The target is an ArsR family regulatory protein from Desulfurobacteriaceae, or possibly one domain of it. The site combines a loop bearing exposed hydrophobic side chains with a neighbouring, largely helical surface of polar and positively charged residues.

Target sequence: MDETCQKFYEKYNEYARLFEILSNPIRIGIIVMLAKGPKRPKEIREKLGVPQSLLSQHASILREMGIIEKVDRFNVKSPCRLKNPRVLEILKAAGIEF

The starting design is an 81-residue helical minibinder: SISKAEVQRNLNQVIDQVDLIQDEDIRAEAQRDLRDVQRKLDAASTQVEFEAVIRLLQRVVQKFEDAMATAADAQEAAQNQ

Modelled complex:
């Protein structure tokens, strides 16, 4: 059945997109830092050594994908936290220690 | 459900943060955007409208957060030159 084949393939597209998002060292670094709890953007930027605008870009990508979220969406300096911690199991399986 | 008072409290929280922005150009534009949000909230009377105002407020916060991040990078680059 054509519909069944399309559903099977489409399910793998979602997983492939997740790995594409995880294929960037800055985004991995953000996730690893947040594994230990909420962190303010300044704290993340200082640890990673990246410009504030570049951090903002990658954090936005992770937020849009539902991987992280702001603790307070109306606070400019709000800490971020992991929204879906399942990503940590993927990174651990890849060899990252937390 | 979201009340008008809850939306107003969130708007006031953002106004307080914007008033403290040091960069005069960023502060002025954010204040203009927030006045537009206030006008929309004042005219709102339905749950759909309250939710729309909340979404607009979130976009305004993201906009000036991005502007501040860009300005901070530019300032740091100038100081390191």
């Amino acid at each position: 059945m054509d519909e069944t084949c399309q559903k099977f393939y489409e399910k793998y597209n979602e997983y492939a997109r997740l790995f594409e998002i995880l294929s960037n060292p800055i985004r991995i670094g953000i996730i690893v830092m947040l594994a230990k709890g909420p962190k303010r953007p300044k704290e993340i930027r200082e640890k990673l050594g990246v410009p504030q605008s570049l951090l903002s870009q990658h954090a936005s990508i992770l937020r849009e994908m539902g991987i992280i979220e702001k603790v307070d969406r109306f606070n400019v300096k709000s800490p971020c936290r992991l929204k879906n911690p399942r990503v940590l199991e993927i990174l651990k399986a890849a060899g990252i220690e937390f | 459900s979201i009340s008008k008072a809850e939306v107003q409290r969130n708007l006031n929280q953002v106004i307080d943060q914007v008033d403290l922005i040091q960069d005069e150009d960023i502060r002025a534009e954010a204040q203009r955007d927030l006045r537009d949000v206030q006008r929309k909230l004042d005219a709102a009377s339905t749950q759909v409208e309250f939710e729309a105002v909340i979404r607009l407020l979130q976009r305004v916060v993201q906009k000036f957060e991005d502007a501040m991040a860009t300005a901070a990078d530019a300032q740091e680059a100038a100081q390191n030159q």

Every structure and outcome here comes from computation, with nothing measured at the bench.

At the start, binder helices 1 and 3 surround Phe74 in the target's loop, and helix 3 continues past target Val76 toward Ser56, Ser53 and Gln52. Each step edits the best design so far, called the parent, and is compared with it.

Step 1 is Met68→Leu in binder helix 3, where the methionine only grazes target Val76. By the model, the variant is more likely to bind, and it becomes the parent. Leu68 rests against Val76 and the pose shifts: binder Glu65 trades target Lys70 for Arg63 and Ser56, and binder Gln58 gains a hydrogen bond to target Arg73, while binder Gln62 and Phe64 lose contacts. The compact, branched leucine probably fits the valine better, though the rearrangement may contribute too.

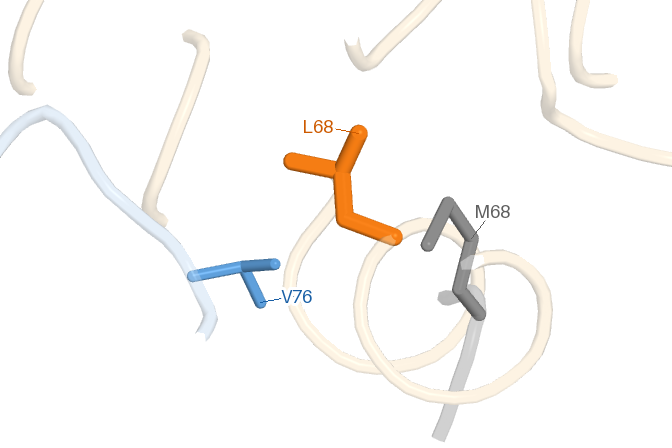
Met68→Leu beside target Val76, with the old binder laid onto the new pose, the old side chain gray, the new one orange and the target blue. Throughout, dashed lines are the polar contacts of just the one model drawn; the text goes by what most predictions agree on, which may be fewer bonds.

Step 2 makes Leu57→Phe, at a helix 3 position that lies against target Phe74. The edit is predicted to be very harmful, and no reliable complex emerges. A rigid ring here may take up space that the target's own ring needs.

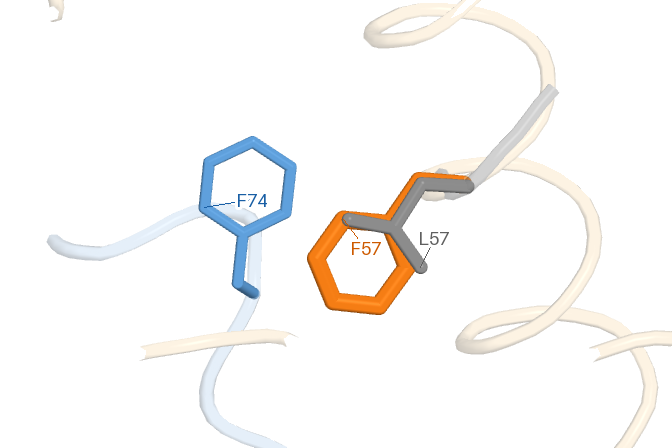
Leu57→Phe with target Phe74.

Step 3, Val14→Ile, changes a helix 1 residue that also touches target Phe74. The model finds binding far less likely and cannot place the binder with confidence. Isoleucine adds just one carbon, which suggests a tight fit on this side of the pocket.

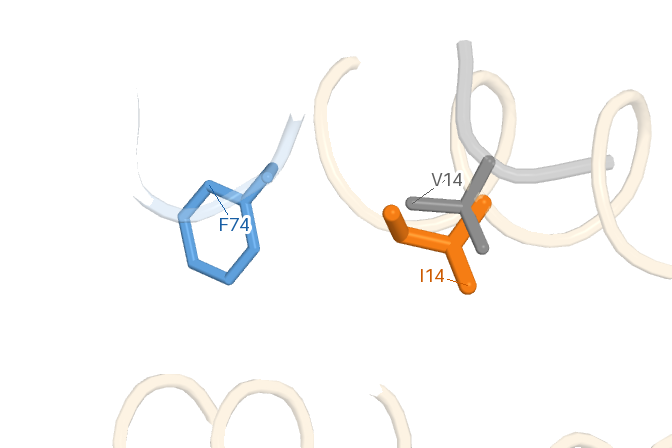
Val14→Ile next to target Phe74.

In step 4, Ile54→Asp replaces another helix 3 neighbour of target Phe74. The edit is predicted to be harmless but no improvement, so the parent stays. Asp54 still touches the ring and adds a salt bridge to target Arg73, which may offset the loss of hydrophobic surface.

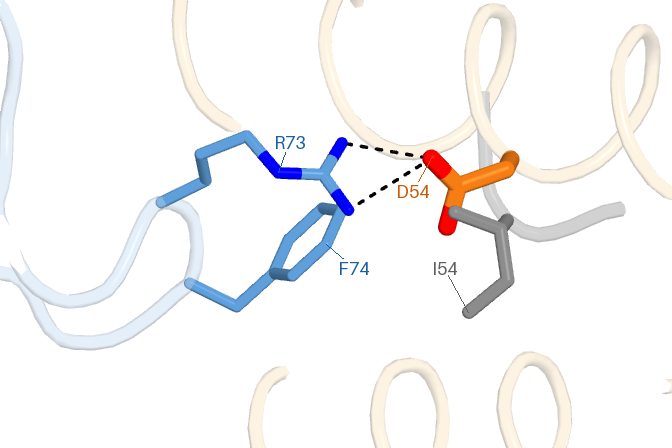
Ile54→Asp with target Arg73 and Phe74.

Step 5 combines Val14→Ile with Ile54→Val, enlarging one residue that contacts target Phe74 and shrinking another. The pair is predicted to do severe harm, leaving the binder's placement uncertain. Ile14 did as much alone, so trimming position 54 apparently does not make room for it.

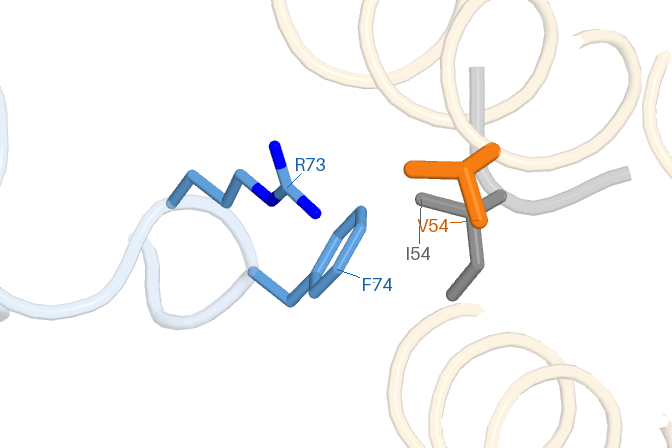
Ile54→Val near target Arg73 and Phe74.

Step 6 is Asp73→Ala, further along binder helix 3, where the parent's aspartate forms a salt bridge with target Arg45. Binding becomes much less likely by the model, with no dependable pose. Alanine cannot pair with arginine, so the edit probably removes an anchor for this end of the helix.

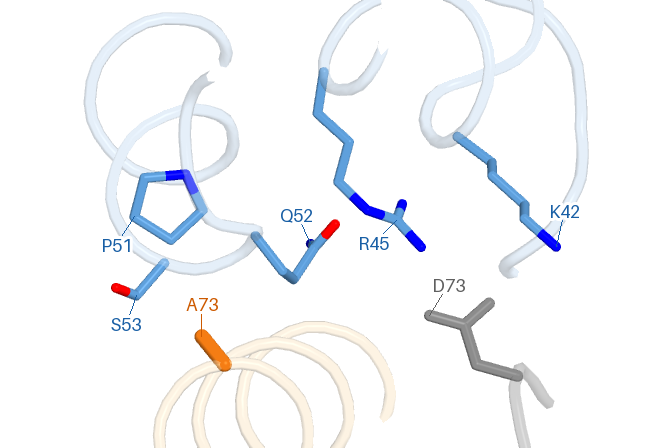
Asp73→Ala laid onto the parent's pose, with target Lys42, Arg45, Pro51, Gln52 and Ser53.

Step 7 tries Gln17→Tyr in helix 1. The glutamine hydrogen bonds to the target backbone at Phe74 and Val76. This edit is predicted to be highly damaging, and the complex is no longer well defined. Backbone hydrogen bonds demand a particular reach and angle, which a bulky tyrosine is unlikely to reproduce.

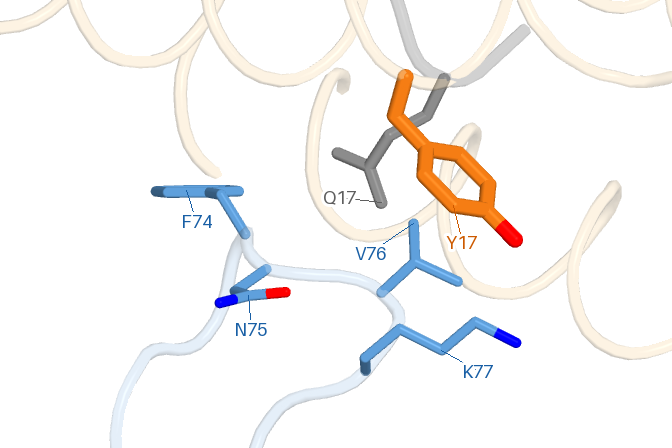
Gln17→Tyr beside target Phe74, Asn75, Val76 and Lys77.

Step 8, Asp66→Arg, reverses the charge of a helix 3 residue that hydrogen bonds to target Ser56. The modelled chance of binding falls sharply, and there is no trustworthy structure to inspect. Arginine may be too long for this spot, and its charge may suit the nearby basic surface poorly.

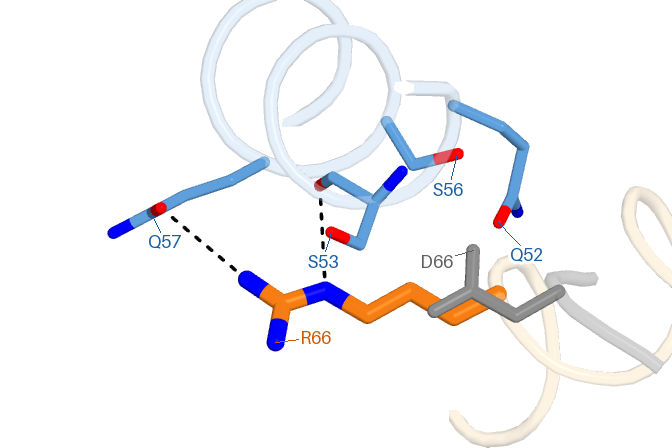
Asp66→Arg with target Gln52, Ser53, Ser56 and Gln57.

Step 9 pairs Gln22→Glu with Gln58→Leu. Binder Gln22 sits in a loop without lasting target contact, while Gln58, in helix 3, touches and hydrogen bonds to target Arg73. Together the edits are predicted to be helpful, and both carry forward. Leu58 gives up the hydrogen bond but lies against both Arg73 and Phe74 of the target, whereas Glu22 remains unengaged. Better hydrophobic cover for the ring is the likelier explanation, although neither edit is tested alone.

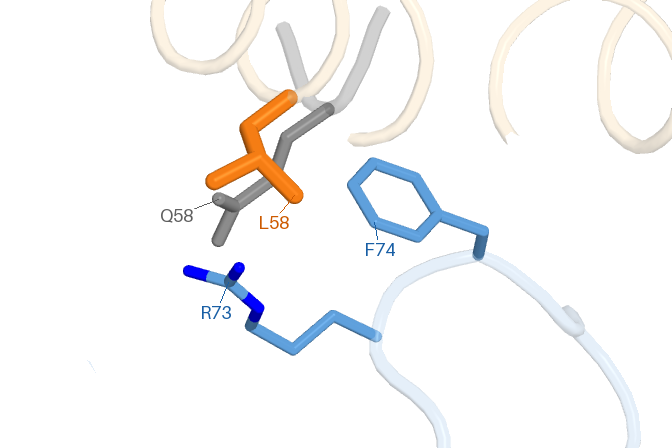
Gln58→Leu with target Arg73 and Phe74.

Step 10 is Ala69→Trp, where the helix 3 alanine sits against target Gln52. The variant is less likely to bind, by the model, and is set aside. Tryptophan keeps that contact, reaches target Pro41, Val76 and Lys77, and hydrogen bonds to the Val76 backbone. These added contacts do not explain the decline; perhaps a small residue lets the helix seat more comfortably.

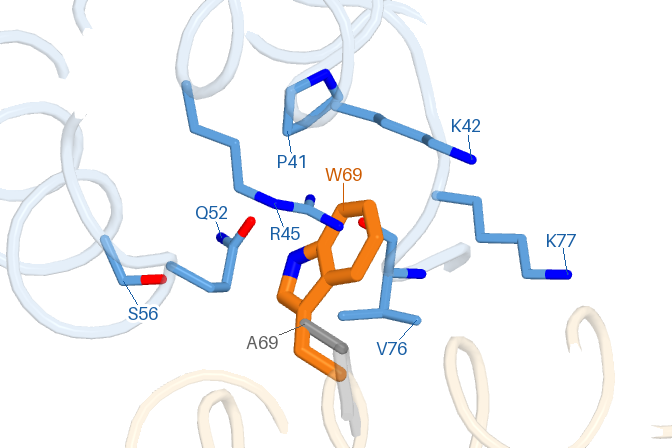
Ala69→Trp among target residues including Pro41, Gln52, Val76 and Lys77.

In step 11, Glu65→Leu replaces the helix 3 residue that hydrogen bonds to target Ser56 and pairs with target Arg63. The predicted harm is large, and the binder finds no convincing position. Leucine can make neither interaction, so this polar patch probably needs a polar partner.

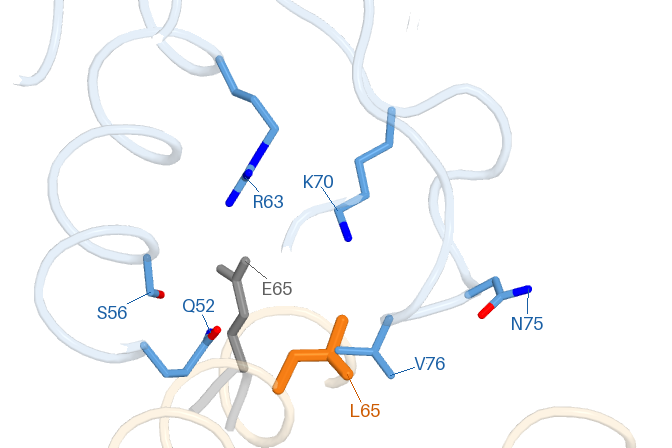
Glu65→Leu laid onto the parent's pose, with target residues including Ser56, Arg63 and Lys70.

Step 12 makes Leu57→Thr and Asp66→Asn. In the parent, Leu57 contacts target Phe74, and Asp66 touches target Ser53 and hydrogen bonds to Ser56. The model rates binding about as likely as before, and neither edit is kept. Thr57 still meets Phe74 and Asn66 still meets Ser53, but position 66 loses its bond to Ser56, and binder Gln13 loses its bond to the Phe74 backbone. Position 57 seems to accept a smaller residue more readily than a larger one, at least in this pairing.

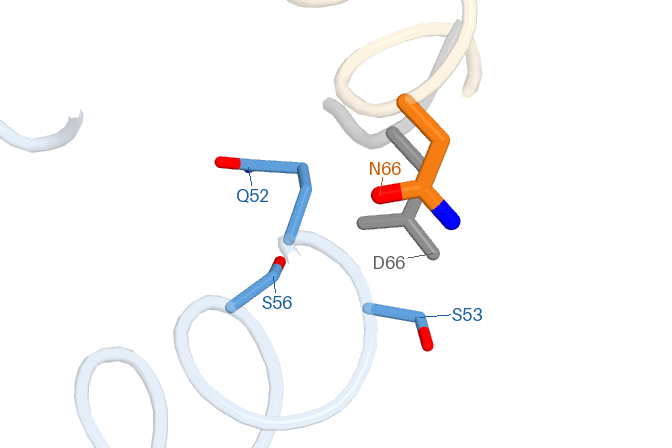
Asp66→Asn with target Gln52, Ser53 and Ser56.

Step 13 joins Asn10→Ile in helix 1 to Leu57→Phe in helix 3, both at positions touching target Phe74. This variant is far less likely to bind, according to the model, which settles on no clear arrangement. Phe57 alone had the same effect, so little can be concluded about Ile10.

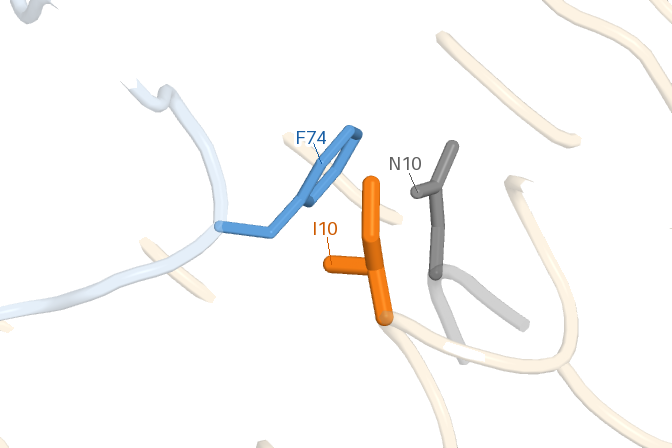
Asn10→Ile laid onto the parent's pose beside target Phe74.

Step 14 is Thr70→Ile, at a helix 3 position with no consistent target contact. It is predicted to be very helpful, and the variant becomes the parent. Ile70 makes no consistent contact either, but binder Asp66 now touches and hydrogen bonds to target Gln52, while binder Glu65 loses its bond to target Ser56. The effect looks indirect. Isoleucine generally suits a helix better than threonine and may steady the turn that carries Asp66, though the contacts cannot establish that.

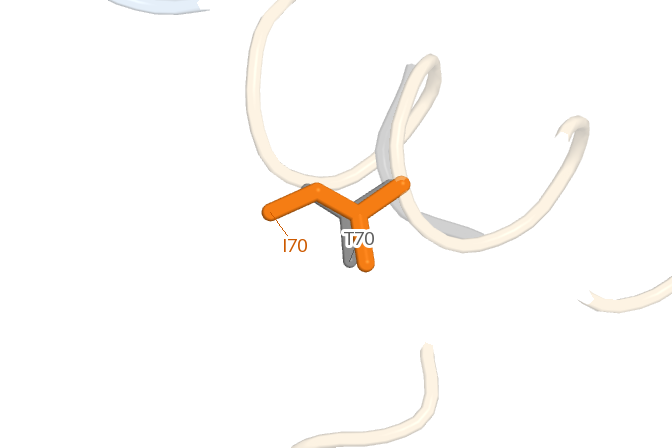
Thr70→Ile, with no target residue near enough to be drawn.

Step 15, Leu68→Trp, revisits the binder residue resting on target Val76. The edit is predicted to be harmful, so leucine stays. Trp68 still touches Val76, as binder Gln17 now does, and binder Gln75 gains a hydrogen bond to target Lys77. However, binder Ile54, Glu65 and Asp66 lose their packing against target Phe74, Ser56 and Ser53, respectively. The large ring may nudge helix 3 out of its better fit.

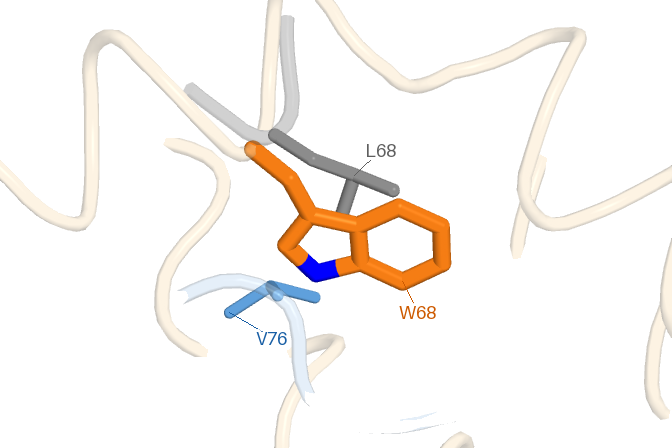
Leu68→Trp beside target Val76.

Step 16 combines Ile54→Asn and Asp66→Asn. Binder Ile54 touches target Phe74, while Asp66 hydrogen bonds to target Gln52 and Ser56 and lies against Gln52 and Ser53. Predicted binding is much less likely. Asn54 keeps its ring contact, but Asn66 retains only Ser53, and binder Glu65 switches from packing against Ser56 to hydrogen bonding with it. Asn66 was tolerated in step 12, so the aspartate may matter more now that it engages Gln52. Asn54 could also be responsible, since it cannot form the salt bridge that Asp54 did.

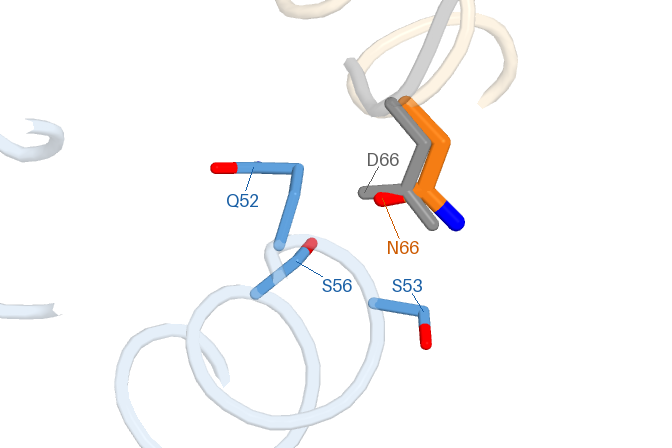
Asp66→Asn facing target Gln52, Ser53 and Ser56.

Step 17 is Asp73→Glu, lengthening the binder acid that pairs with target Arg45. The model makes this variant less likely to bind. The salt bridge survives, so the contacts offer no clear cause; the longer, more flexible side chain may simply hold it less well.

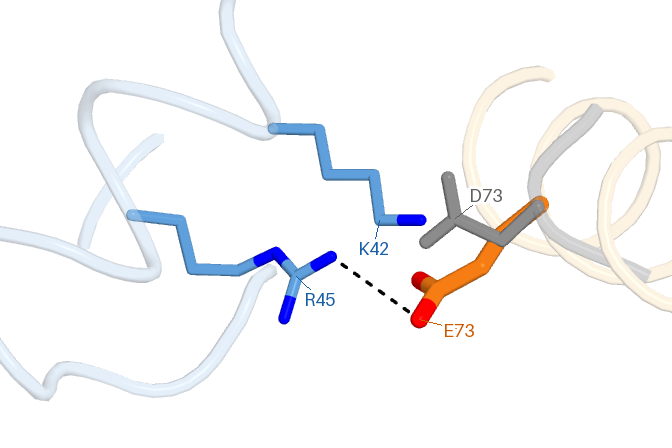
Asp73→Glu with target Lys42 and Arg45.

Step 18 introduces Gln13→Phe and Asp66→Tyr. In helix 1, Gln13 lies against target Phe74 and hydrogen bonds to its backbone and to target Asp72, while Asp66 engages target Gln52, Ser53 and Ser56. The combination is predicted to be very harmful. Phe13 touches target Phe74 and Asn75, Tyr66 touches only Ser53, and binder Glu65 loses its contact with Ser56. The lost hydrogen bonds are a plausible cause, but the cost cannot be divided between the edits.

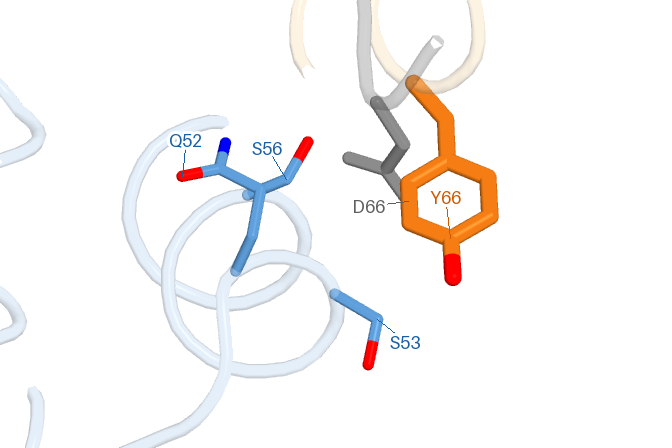
Asp66→Tyr with target Gln52, Ser53 and Ser56.

Step 19 makes Leu57→Ile in the binder's pocket for target Phe74. The edit is predicted to be neutral, and the parent is retained. Ile57 keeps the contact, presumably because it matches leucine in size and hydrophobicity.

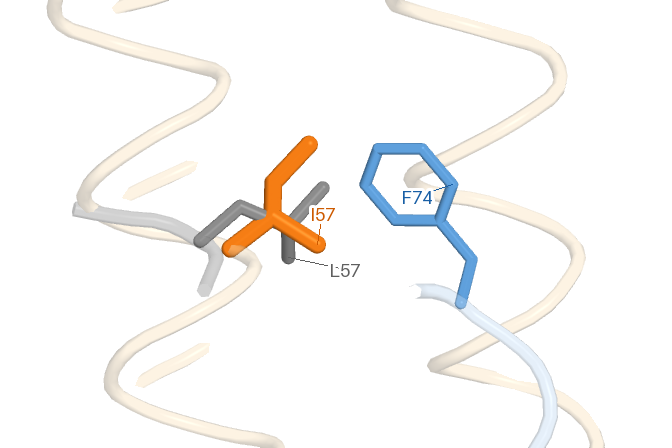
Leu57→Ile next to target Phe74.

The best design overall is the one from step 14, carrying Gln22→Glu, Gln58→Leu, Met68→Leu and Thr70→Ile. By the model, it is far more likely to bind than the start, and its interface is predicted with confidence.

Its sequence: SISKAEVQRNLNQVIDQVDLIEDEDIRAEAQRDLRDVQRKLDAASTQVEFEAVIRLLLRVVQKFEDALAIAADAQEAAQNQ

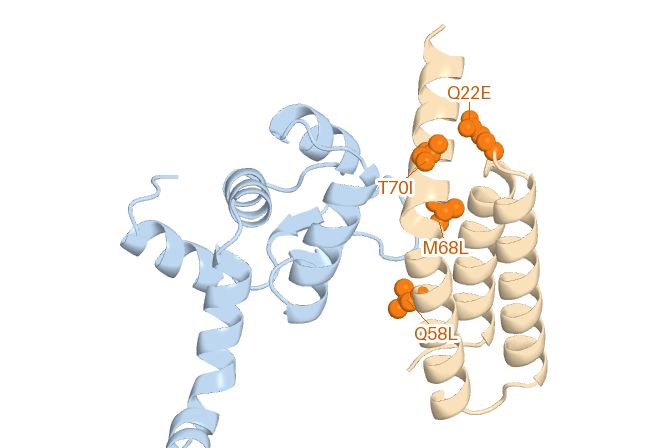
The whole final complex, with the target pale blue, the binder pale orange and the side chains that differ from the start as orange spheres.

The predictions favor a snug pocket for target Phe74, built from binder Asn10, Gln13, Val14, Ile54, Leu57 and Leu58. Keep valine at 14, where even isoleucine is costly, and prefer leucine or isoleucine to phenylalanine at 57. Position 54 can take an aspartate that reaches target Arg73. Glutamines at binder positions 13 and 17 supply hydrogen bonds to the loop's backbone, and leucine at 68 suits target Val76 better than methionine or tryptophan.

Along the polar surface, the predictions favor acids on helix 3: binder Glu65 for target Arg63, Asp66 for target Gln52 and Ser56, and the short Asp73 for target Arg45. Binder Glu76 also pairs with target Arg40 and Lys42, though no edit tests it. Keep binder position 69 small and use isoleucine at 70. Avoid stripping away the acids or adding large aromatic side chains to the interface, even where they create new contacts.